# Fitting an antibody to a Klebsiella Hha/YmoA protein

The antibody covered two helical stretches and their connecting loop on an Hha/YmoA family nucleoid-associated regulatory protein from the Klebsiella/Raoultella group. This surface mixed nonpolar side chains with polar and charged ones.

Target sequence: MREKAELPGRMELVRKLRRIHSKETLELVVAHMEEKLPSGQREVLRSAADHRRAELVTGQFFDRVPSYVWRYVR

Starting antibody Fv: VH: EVQLVESGAEVKKPGSSVKVSCKASGGTFDHFAFSWVRQAPGQGLEWMGGILIEFDVTNYAQKFQGRVTITADRSTSTVYMELSGLRSEDTAVYYCARAPNPDFDDEFDLWGRGTLVTVSS VL: QSVLTQPPSASGTPGQRVTISCSGSSSNIGRNYVYWYQQLPGTAPKLLIYRNKERHSGVPDRFSGSKSGTSASLAISGLRSEDEADYYCATGRDIILGTVFGGGTKLTVL

A model of the two together, with the target as the first chain:
Amino acid sequence: MREKAELPGRMELVRKLRRIHSKETLELVVAHMEEKLPSGQREVLRSAADHRRAELVTGQFFDRVPSYVWRYVR
Amino acid sequence: EVQLVESGAEVKKPGSSVKVSCKASGGTFDHFAFSWVRQAPGQGLEWMGGILIEFDVTNYAQKFQGRVTITADRSTSTVYMELSGLRSEDTAVYYCARAPNPDFDDEFDLWGRGTLVTVSS
Amino acid sequence: QSVLTQPPSASGTPGQRVTISCSGSSSNIGRNYVYWYQQLPGTAPKLLIYRNKERHSGVPDRFSGSKSGTSASLAISGLRSEDEADYYCATGRDIILGTVFGGGTKLTVL
């Protein structure tokens, strides 16, 4: 029904992105979604994407990414 | 019982377009990635592009960029591949293939039987 | 020319072990999983090996895969006449992933 890009909540989006197993595919999907979003919704996407980047680089799922992990994501 | 059913063989003239369909039965359509792979007579397999259904994201081989469009219809669980500007060297069997995960570089665990497209002058 | 190089043909007699090579580069095989597909005459390809060495459901254990550096190998032991087919290796591409296939190897059982 809705044609405009609307994001689920942050953790719901993280859970969808958990089906992506490679960093390269994750970046392709995130770039595609970001192109479709109004600027006001991009923060939720970036937060979820960073969470998934942290999970991919560490090989672990997190409910909340520990502070020390963020050093490996950028 | 899970299968990919492709549309029938087509004969096309140079310069025209073709649109091949691939209907998936069984399983959850949204959770799969689908690719199109072609094989010219006597030749090997050539990946053309793919789609991640859940995210509606496409990726195309550079060779086909600008000529190929891959789309999906979730209500009918059908993936389409449209190739424009047909030439004789586009004569091939066109396969759809499914990957169980949404990664483009994942395993193709299910294939259609192929659709022969003949481009004759 | 294919980015992944396979010998165009291979042959063996029933009961023998045959090996089909797949040579790539650090940007493809060197950093991505390798997959192997069998294509029997007149049919669609089917998955044999995924993630370098894992056999797909229903594939006999006489089929095995391996990867070392920028090369991969498919081995078929106890060769049978029904193994006569074309065999393709596949892997991801550099930067934005898609699938790259080797040129294929036609296996003849003598």
């Amino acid at each position: 029904m809705r044609e405009k890009a609307e994001l689920p909540g942050r953790m719901e989006l993280v859970r969808k992105l958990r089906r992506i197993h490679s960093k390269e595919t994750l970046e392709l999907v995130v770039a595609h979604m970001e192109e479709k979003l109004p600027s006001g919704q991009r923060e939720v996407l970036r937060s979820a994407a960073d969470h998934r980047r942290a999970e991919l680089v560490t090989g672990q799922f997190f409910d909340r990414v520990p502070s020390y992990v963020w050093r490996y994501v950028r | 019982e899970v299968q990919l059913v492709e549309s029938g063989a087509e004969v096309k003239k140079p310069g025209s377009s073709v649109k091949v369909s691939c209907k998936a039965s069984g399983g959850t359509f949204d959770h799969f990635a689908f690719s199109w792979v072609r094989q010219a007579p006597g030749q090997g397999l050539e990946w053309m592009g793919g789609i991640l259904i859940e995210f509606d994201v496409t990726n195309y081989a550079q060779k086909f960029q600008g000529r190929v469009t891959i789309t999906a219809d979730r209500s009918t669980s059908t993936v389409y591949m449209e190739l424009s500007g047909l030439r004789s060297e586009d004569t091939a069997v066109y396969y759809c293939a499914r990957a169980p995960n949404p990664d483009f570089d994942d395993e193709f665990d299910l294939w259609g039987r192929g659709t022969l497209v003949t481009v004759s002058s | 020319q294919s980015v992944l190089t396979q010998p165009p043909s291979a042959s063996g007699t029933p009961g023998q072990r045959v090996t089909i090579s797949c040579s790539g580069s650090s940007s493809n095989i060197g950093r991505n999983y390798v997959y192997w597909y069998q294509q029997l005459p007149g049919t669609a390809p089917k998955l044999l090996i995924y993630r370098n060495k894992e056999r797909h459901s229903g594939v006999p254990d006489r089929f095995s895969g391996s990867k070392s550096g920028t090369s991969a190998s498919l081995a078929i032991s106890g060769l049978r006449s029904e193994d006569e087919a074309d065999y393709y290796c596949a892997t991801g591409r550099d930067i934005i992933l898609g699938t790259v296939f080797g040129g294929g190897t036609k296996l003849t059982v003598l």

Binder residues are marked HC (heavy chain) or LC (light chain), and unmarked residues belong to the target. Numbering is sequential along each chain. All structures and shifts in binding were computed, and none was confirmed by measurement. Each mutant was compared with its parent, the best design up to that point.

## HC L to F at position 52 and F to Y at position 55

Both changes lay in CDR-H2. HC L52 only grazed T25 and V29, while HC F55 rested against K16, L17, I20 and V29. With this pair, predicted binding went down sharply.

No reliable bound structure emerged. Both replacements were larger, so crowding was plausible, but their effects could not be separated.

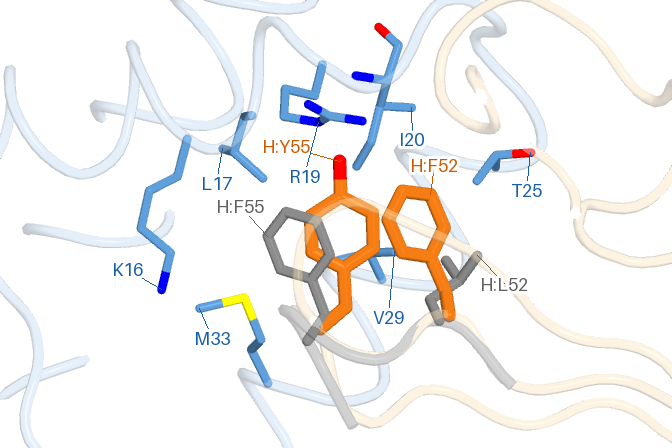
HC L to F at position 52 and F to Y at position 55 near L17, I20 and V29, with old side chains gray, new ones orange and target residues blue. Dashes in these pictures mark polar contacts in a single prediction; some don't hold up in repeat predictions, and the text doesn't count them.

## LC L to T at position 97

LC L97, in CDR-L3, lay against E24. For this binder, threonine was predicted to be about binding-neutral, and the parent was kept.

The antibody shifted, leaving LC T97 brushing L28. New hydrogen bonds reached S22 and H32, while one to R19 disappeared and HC V57 left L28 and V29. Gains and losses may have cancelled.

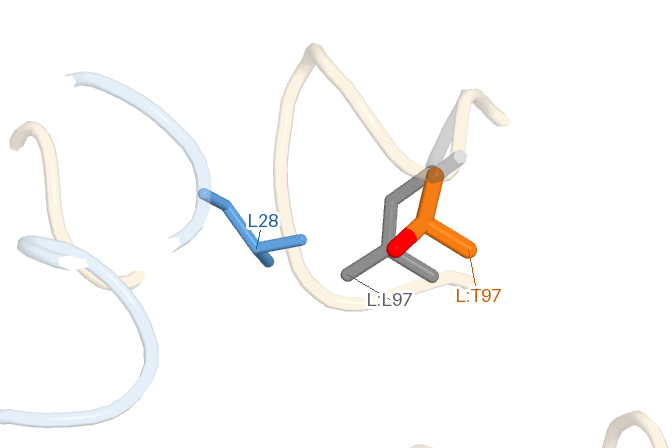
LC L to T at position 97, beside L28.

## HC F to N at position 55

A small polar amide replaced the ring that contacted K16, L17, I20 and V29. The prediction marked this change as strongly affinity-reducing.

The mutant could not be placed on the target with confidence. Asparagine was probably too short and polar to cover this largely hydrophobic patch.

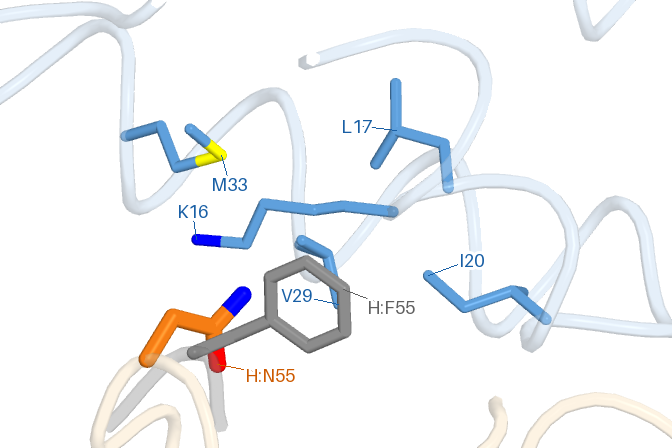
HC F to N at position 55, among K16, L17, I20 and V29.

## HC P to S at position 102 and D to N at position 103

In CDR-H3, HC P102 leaned on R19 and I20, while HC D103 hydrogen-bonded to the backbone and side chain of H21. Engineered into the parent, the pair tightened predicted binding and was carried forward.

HC S102 just reached R19, and HC N103 touched H21 without those hydrogen bonds. Elsewhere, HC F104 settled onto R19 and I20, and LC R93 formed a salt bridge with E24. The benefit may have come through these other residues, though neither change could be credited alone.

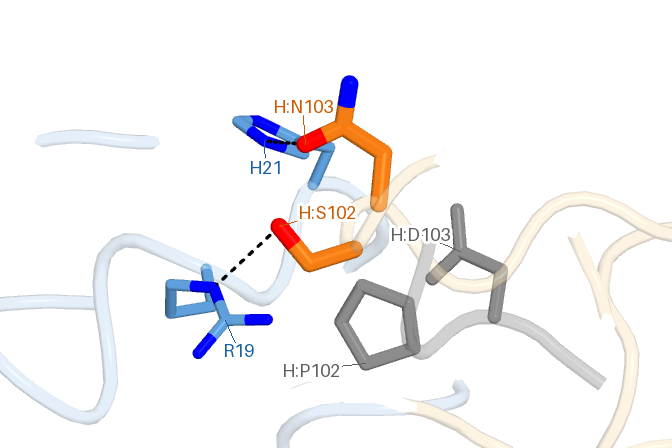
HC P to S at position 102 and D to N at position 103, beside R19 and H21.

## HC L to Q at position 52 and T to L at position 58

These CDR-H2 residues made only light contact, HC L52 with T25 and V29, and HC T58 with H32. Modelled binding fell steeply with the two changes.

No dependable pose was found. Glutamine may have been too polar beside V29, but the new leucine could also have been responsible.

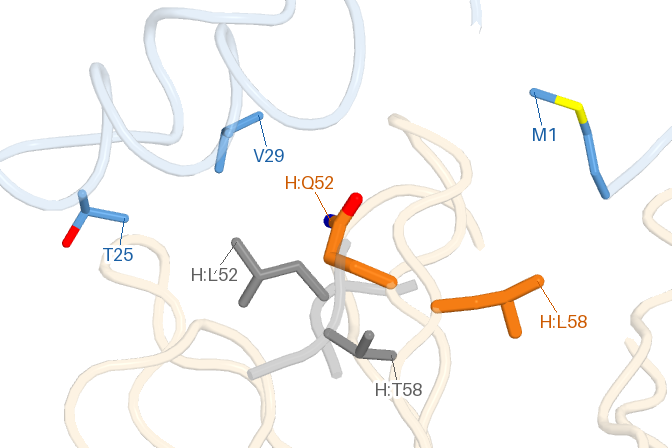
HC L to Q at position 52 and T to L at position 58, with T25 and V29.

## HC L to E at position 52

Here the leucine skimming T25 and V29 was changed alone, to an acid. For this binder, glutamate was expected to hinder binding severely.

The bound arrangement was uncertain. Taking a carboxylate out of water is costly, and neither T25 nor V29 offered a compensating charge, which may explain the loss.

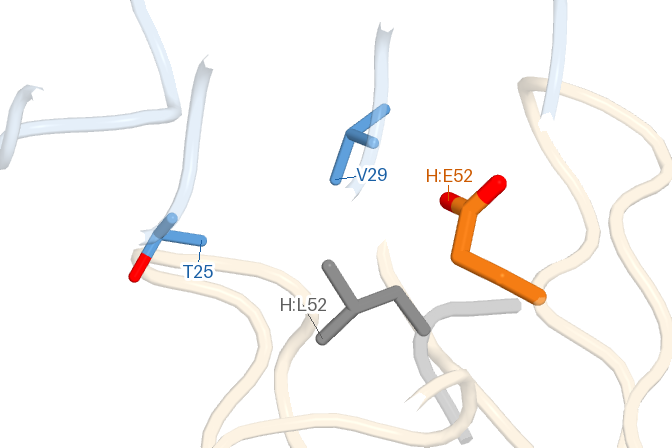
HC L to E at position 52, near T25 and V29.

## LC I to L at position 96

LC I96, in CDR-L3, sat against T25 and L28. Its replacement was computed to be roughly affinity-neutral and was not adopted.

LC L96 kept only the T25 contact. HC E54 gained a salt bridge to K16, HC F55 traded I20 for M33, and HC H31 lost its packing against R19. The isomer seemed to redistribute contacts without a net benefit.

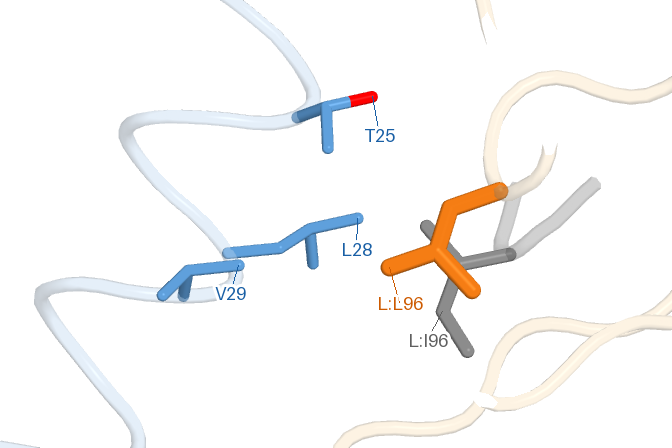
LC I to L at position 96, with T25, L28 and V29.

## HC F to Y at position 104

The ring of HC F104, in CDR-H3, now lay across R19 and I20. Built into the parent, tyrosine strengthened modelled binding, and this mutant became the new parent.

HC Y104 touched the same residues, with no hydrogen bond to the target seen for its hydroxyl. HC E54 gained a salt bridge to K16, while HC H31 lost a backbone hydrogen bond to R19. The ring's own contacts did not explain the gain.

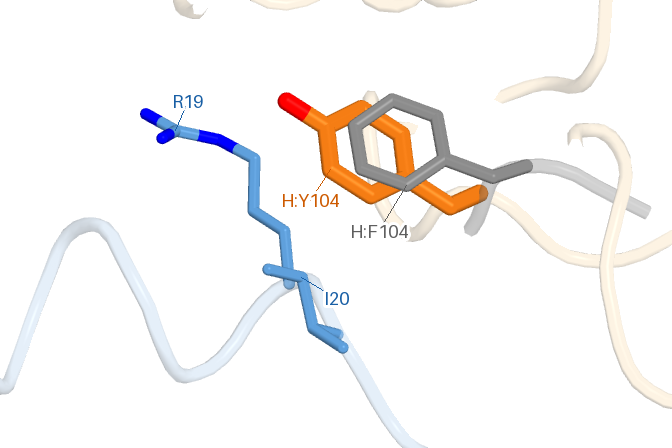
HC F to Y at position 104, beside R19 and I20.

## HC F to Y at position 55 and D to Y at position 56

HC F55 nestled among K16, L17, I20, V29 and M33, while HC D56 scarcely reached H32 and K36. With two tyrosines, predicted binding went down.

HC Y55 made hydrogen bonds with the K16 backbone and H32, but no longer packed against K16 or I20. HC Y56 merely grazed H32. The new bonds may not have repaid the lost packing, although removing an acid near K36 could also have mattered.

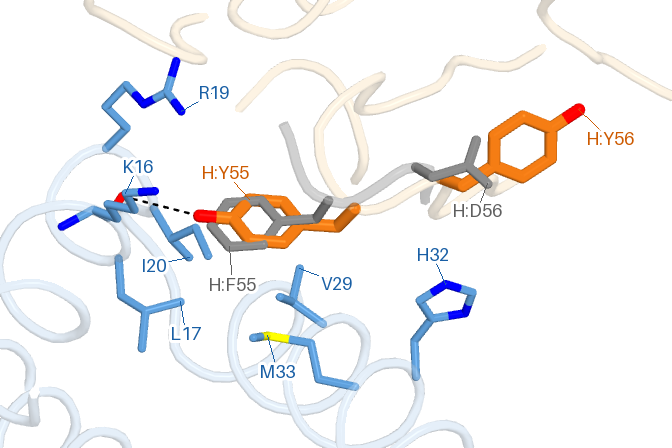
HC F to Y at position 55 and D to Y at position 56, with K16, I20, V29 and H32.

## HC L to F at position 52

Phenylalanine was now tried alone in place of the leucine that brushed T25 and V29. For this binder, it greatly hindered predicted binding.

No trustworthy complex resulted. Although the leucine made little contact with the target, it may have occupied a space too narrow for a rigid ring.

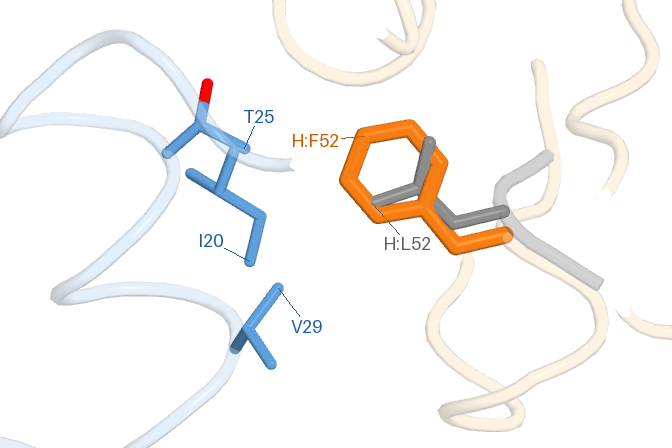
HC L to F at position 52, near I20, T25 and V29.

## HC Y to A at position 104 and LC R to N at position 93

HC Y104 covered R19 and I20, while LC R93, in CDR-L3, touched S22 and paired with the charge of E24. Together, the changes were modelled as strongly affinity-reducing.

The antibody's placement was unresolved. Losing both a ring and a salt bridge probably removed too much support around the target's loop, but the share of each was unknown.

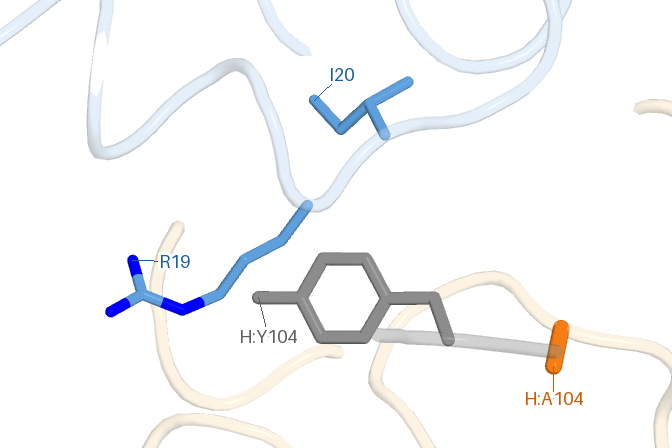
HC Y to A at position 104, with R19 and I20.

## HC S to A at position 102 and Y to F at position 104

HC S102 lightly touched R19, and HC Y104 rested on R19 and I20. Each change removed a hydroxyl. Introduced into the parent, they loosened predicted binding considerably.

HC A102 lay against R19 and made a backbone-to-backbone hydrogen bond with it. However, HC F104 moved to faint contact with T25 and L28, and the salt bridges from HC E54 to K16 and LC R93 to E24 disappeared. These wider losses apparently outweighed the local gain.

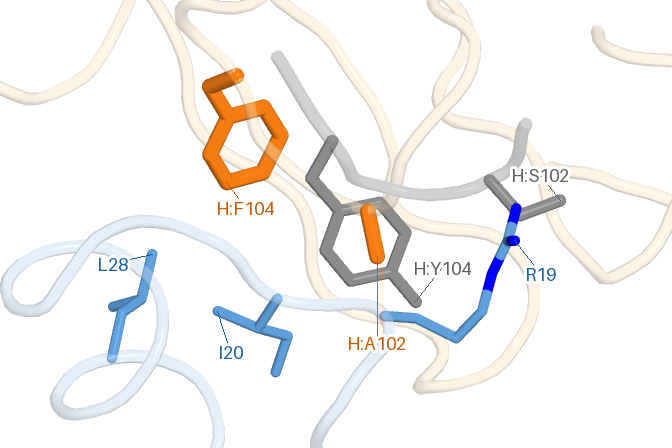
HC S to A at position 102 and Y to F at position 104, with R19, I20 and L28.

## HC V to F at position 57

HC V57, in CDR-H2, contacted V29 and H32. With phenylalanine there, computed binding went up, and the change was kept.

HC F57 retained both contacts and also reached L28, while the backbone of HC D56 hydrogen-bonded to H32. L28 and H32 lay about one helical turn apart, so the ring probably helped by covering more of that helix face.

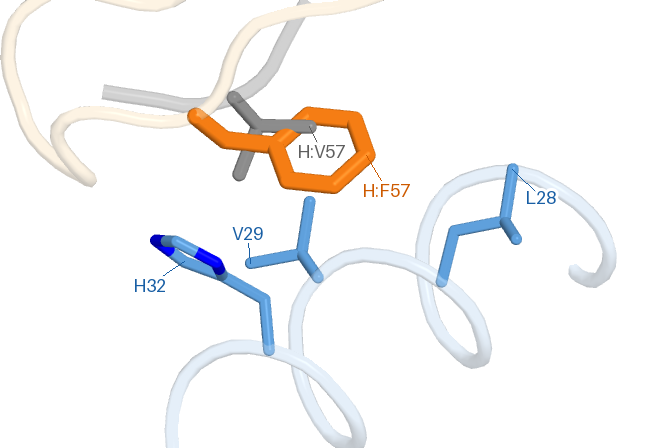
HC V to F at position 57, beside L28, V29 and H32.

## LC L to K at position 97

The leucine resting against E24 was replaced with a positively charged side chain. For this binder, lysine was predicted to hinder binding badly.

LC K97 kept the contact and added a salt bridge to E24, so the contacts did not account for the result. Possibly, with LC R31 and LC R93 already serving E24, another positive charge brought more repulsion than attraction.

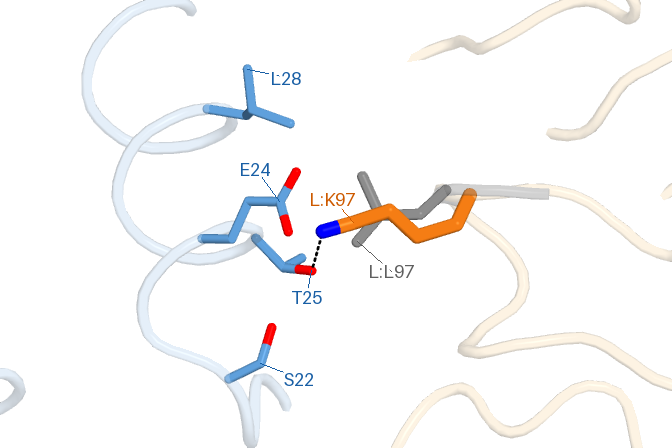
LC L to K at position 97, with S22, E24, T25 and L28.

## HC E to L at position 54 and Y to F at position 104

HC E54, in CDR-H2, formed salt bridges with K16 and R19, and HC Y104 lay on R19 and I20. The prediction classed this pair as heavily affinity-reducing.

No convincing pose emerged. Leucine could not pair with either positive charge, a likely cost, but its effect was not isolated from that of the missing hydroxyl.

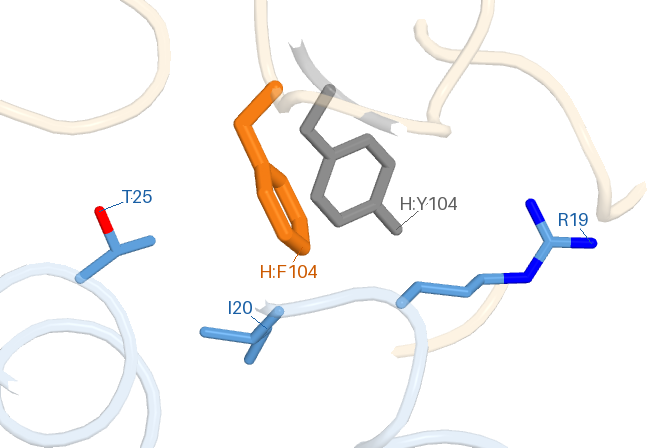
HC Y to F at position 104, with R19, I20 and T25.

## HC L to W at position 52

The bulkiest aromatic side chain replaced the leucine at the edge of T25 and V29. Engineered into the parent, tryptophan greatly loosened modelled binding.

As with every replacement tried here, the complex could not be modelled confidently. The site seemed to admit neither large rings nor polar groups, perhaps because leucine also supported the shape of CDR-H2.

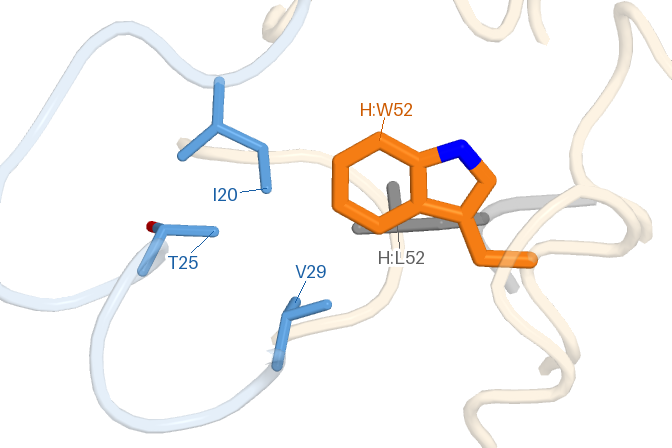
HC L to W at position 52, near I20, T25 and V29.

## HC Y to F at position 104

This mutant removed only the hydroxyl of HC Y104, whose ring covered R19 and I20. Predicted binding went down.

HC F104 kept both contacts, while HC H31 switched from its side chain to its backbone to hydrogen-bond with R19. The reversal supported the earlier preference for tyrosine, though the reason remained unclear.

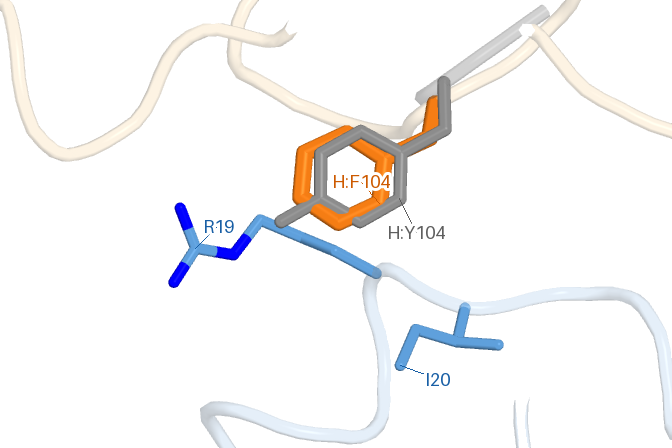
HC Y to F at position 104, beside R19 and I20.

## The resulting design and what the target favored

The best design came from HC V to F at position 57. It also carried the earlier HC changes of P to S at position 102, D to N at position 103 and F to Y at position 104. It was predicted to bind far better than the starting antibody, with moderate confidence in the modelled interface.

Final sequence: VH: EVQLVESGAEVKKPGSSVKVSCKASGGTFDHFAFSWVRQAPGQGLEWMGGILIEFDFTNYAQKFQGRVTITADRSTSTVYMELSGLRSEDTAVYYCARAPNSNYDDEFDLWGRGTLVTVSS VL: QSVLTQPPSASGTPGQRVTISCSGSSSNIGRNYVYWYQQLPGTAPKLLIYRNKERHSGVPDRFSGSKSGTSASLAISGLRSEDEADYYCATGRDIILGTVFGGGTKLTVL

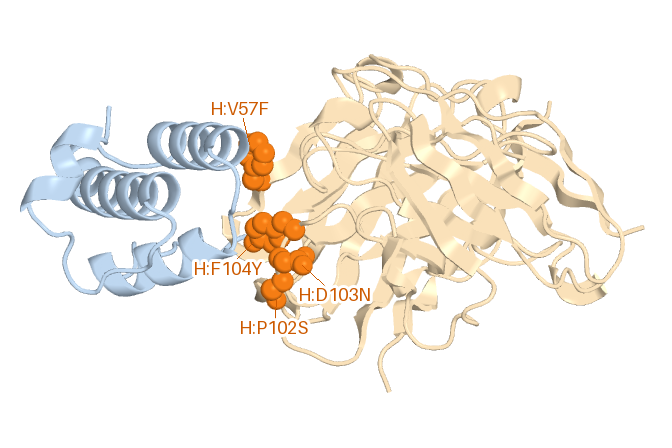
The whole final complex, with the target pale blue, the binder pale orange and side chains that differ from the start as orange spheres.

The predictions favored aromatic cover for the target's nonpolar surface: HC F55 over K16, L17, I20, V29 and M33, HC F57 along L28, V29 and H32, and HC Y104 on R19 and I20. Tyrosine was preferred to phenylalanine at that last position, and the neighboring HC S102 and HC N103 were favored as a pair.

Around these rings, the preferred model matched charges, setting HC E54 against K16 and R19, HC D56 against K36, and LC R31 and LC R93 against E24. HC H31 hydrogen-bonded to R19, and LC D94 to S22 and T25, although none of these charged or polar residues was changed alone.

The predictions tolerated leucine at LC position 96 and threonine at LC position 97. They argued against lysine at LC position 97, a small polar residue at HC position 55, and any aromatic or polar replacement tried for HC L52, which mattered despite its slight contact with the target.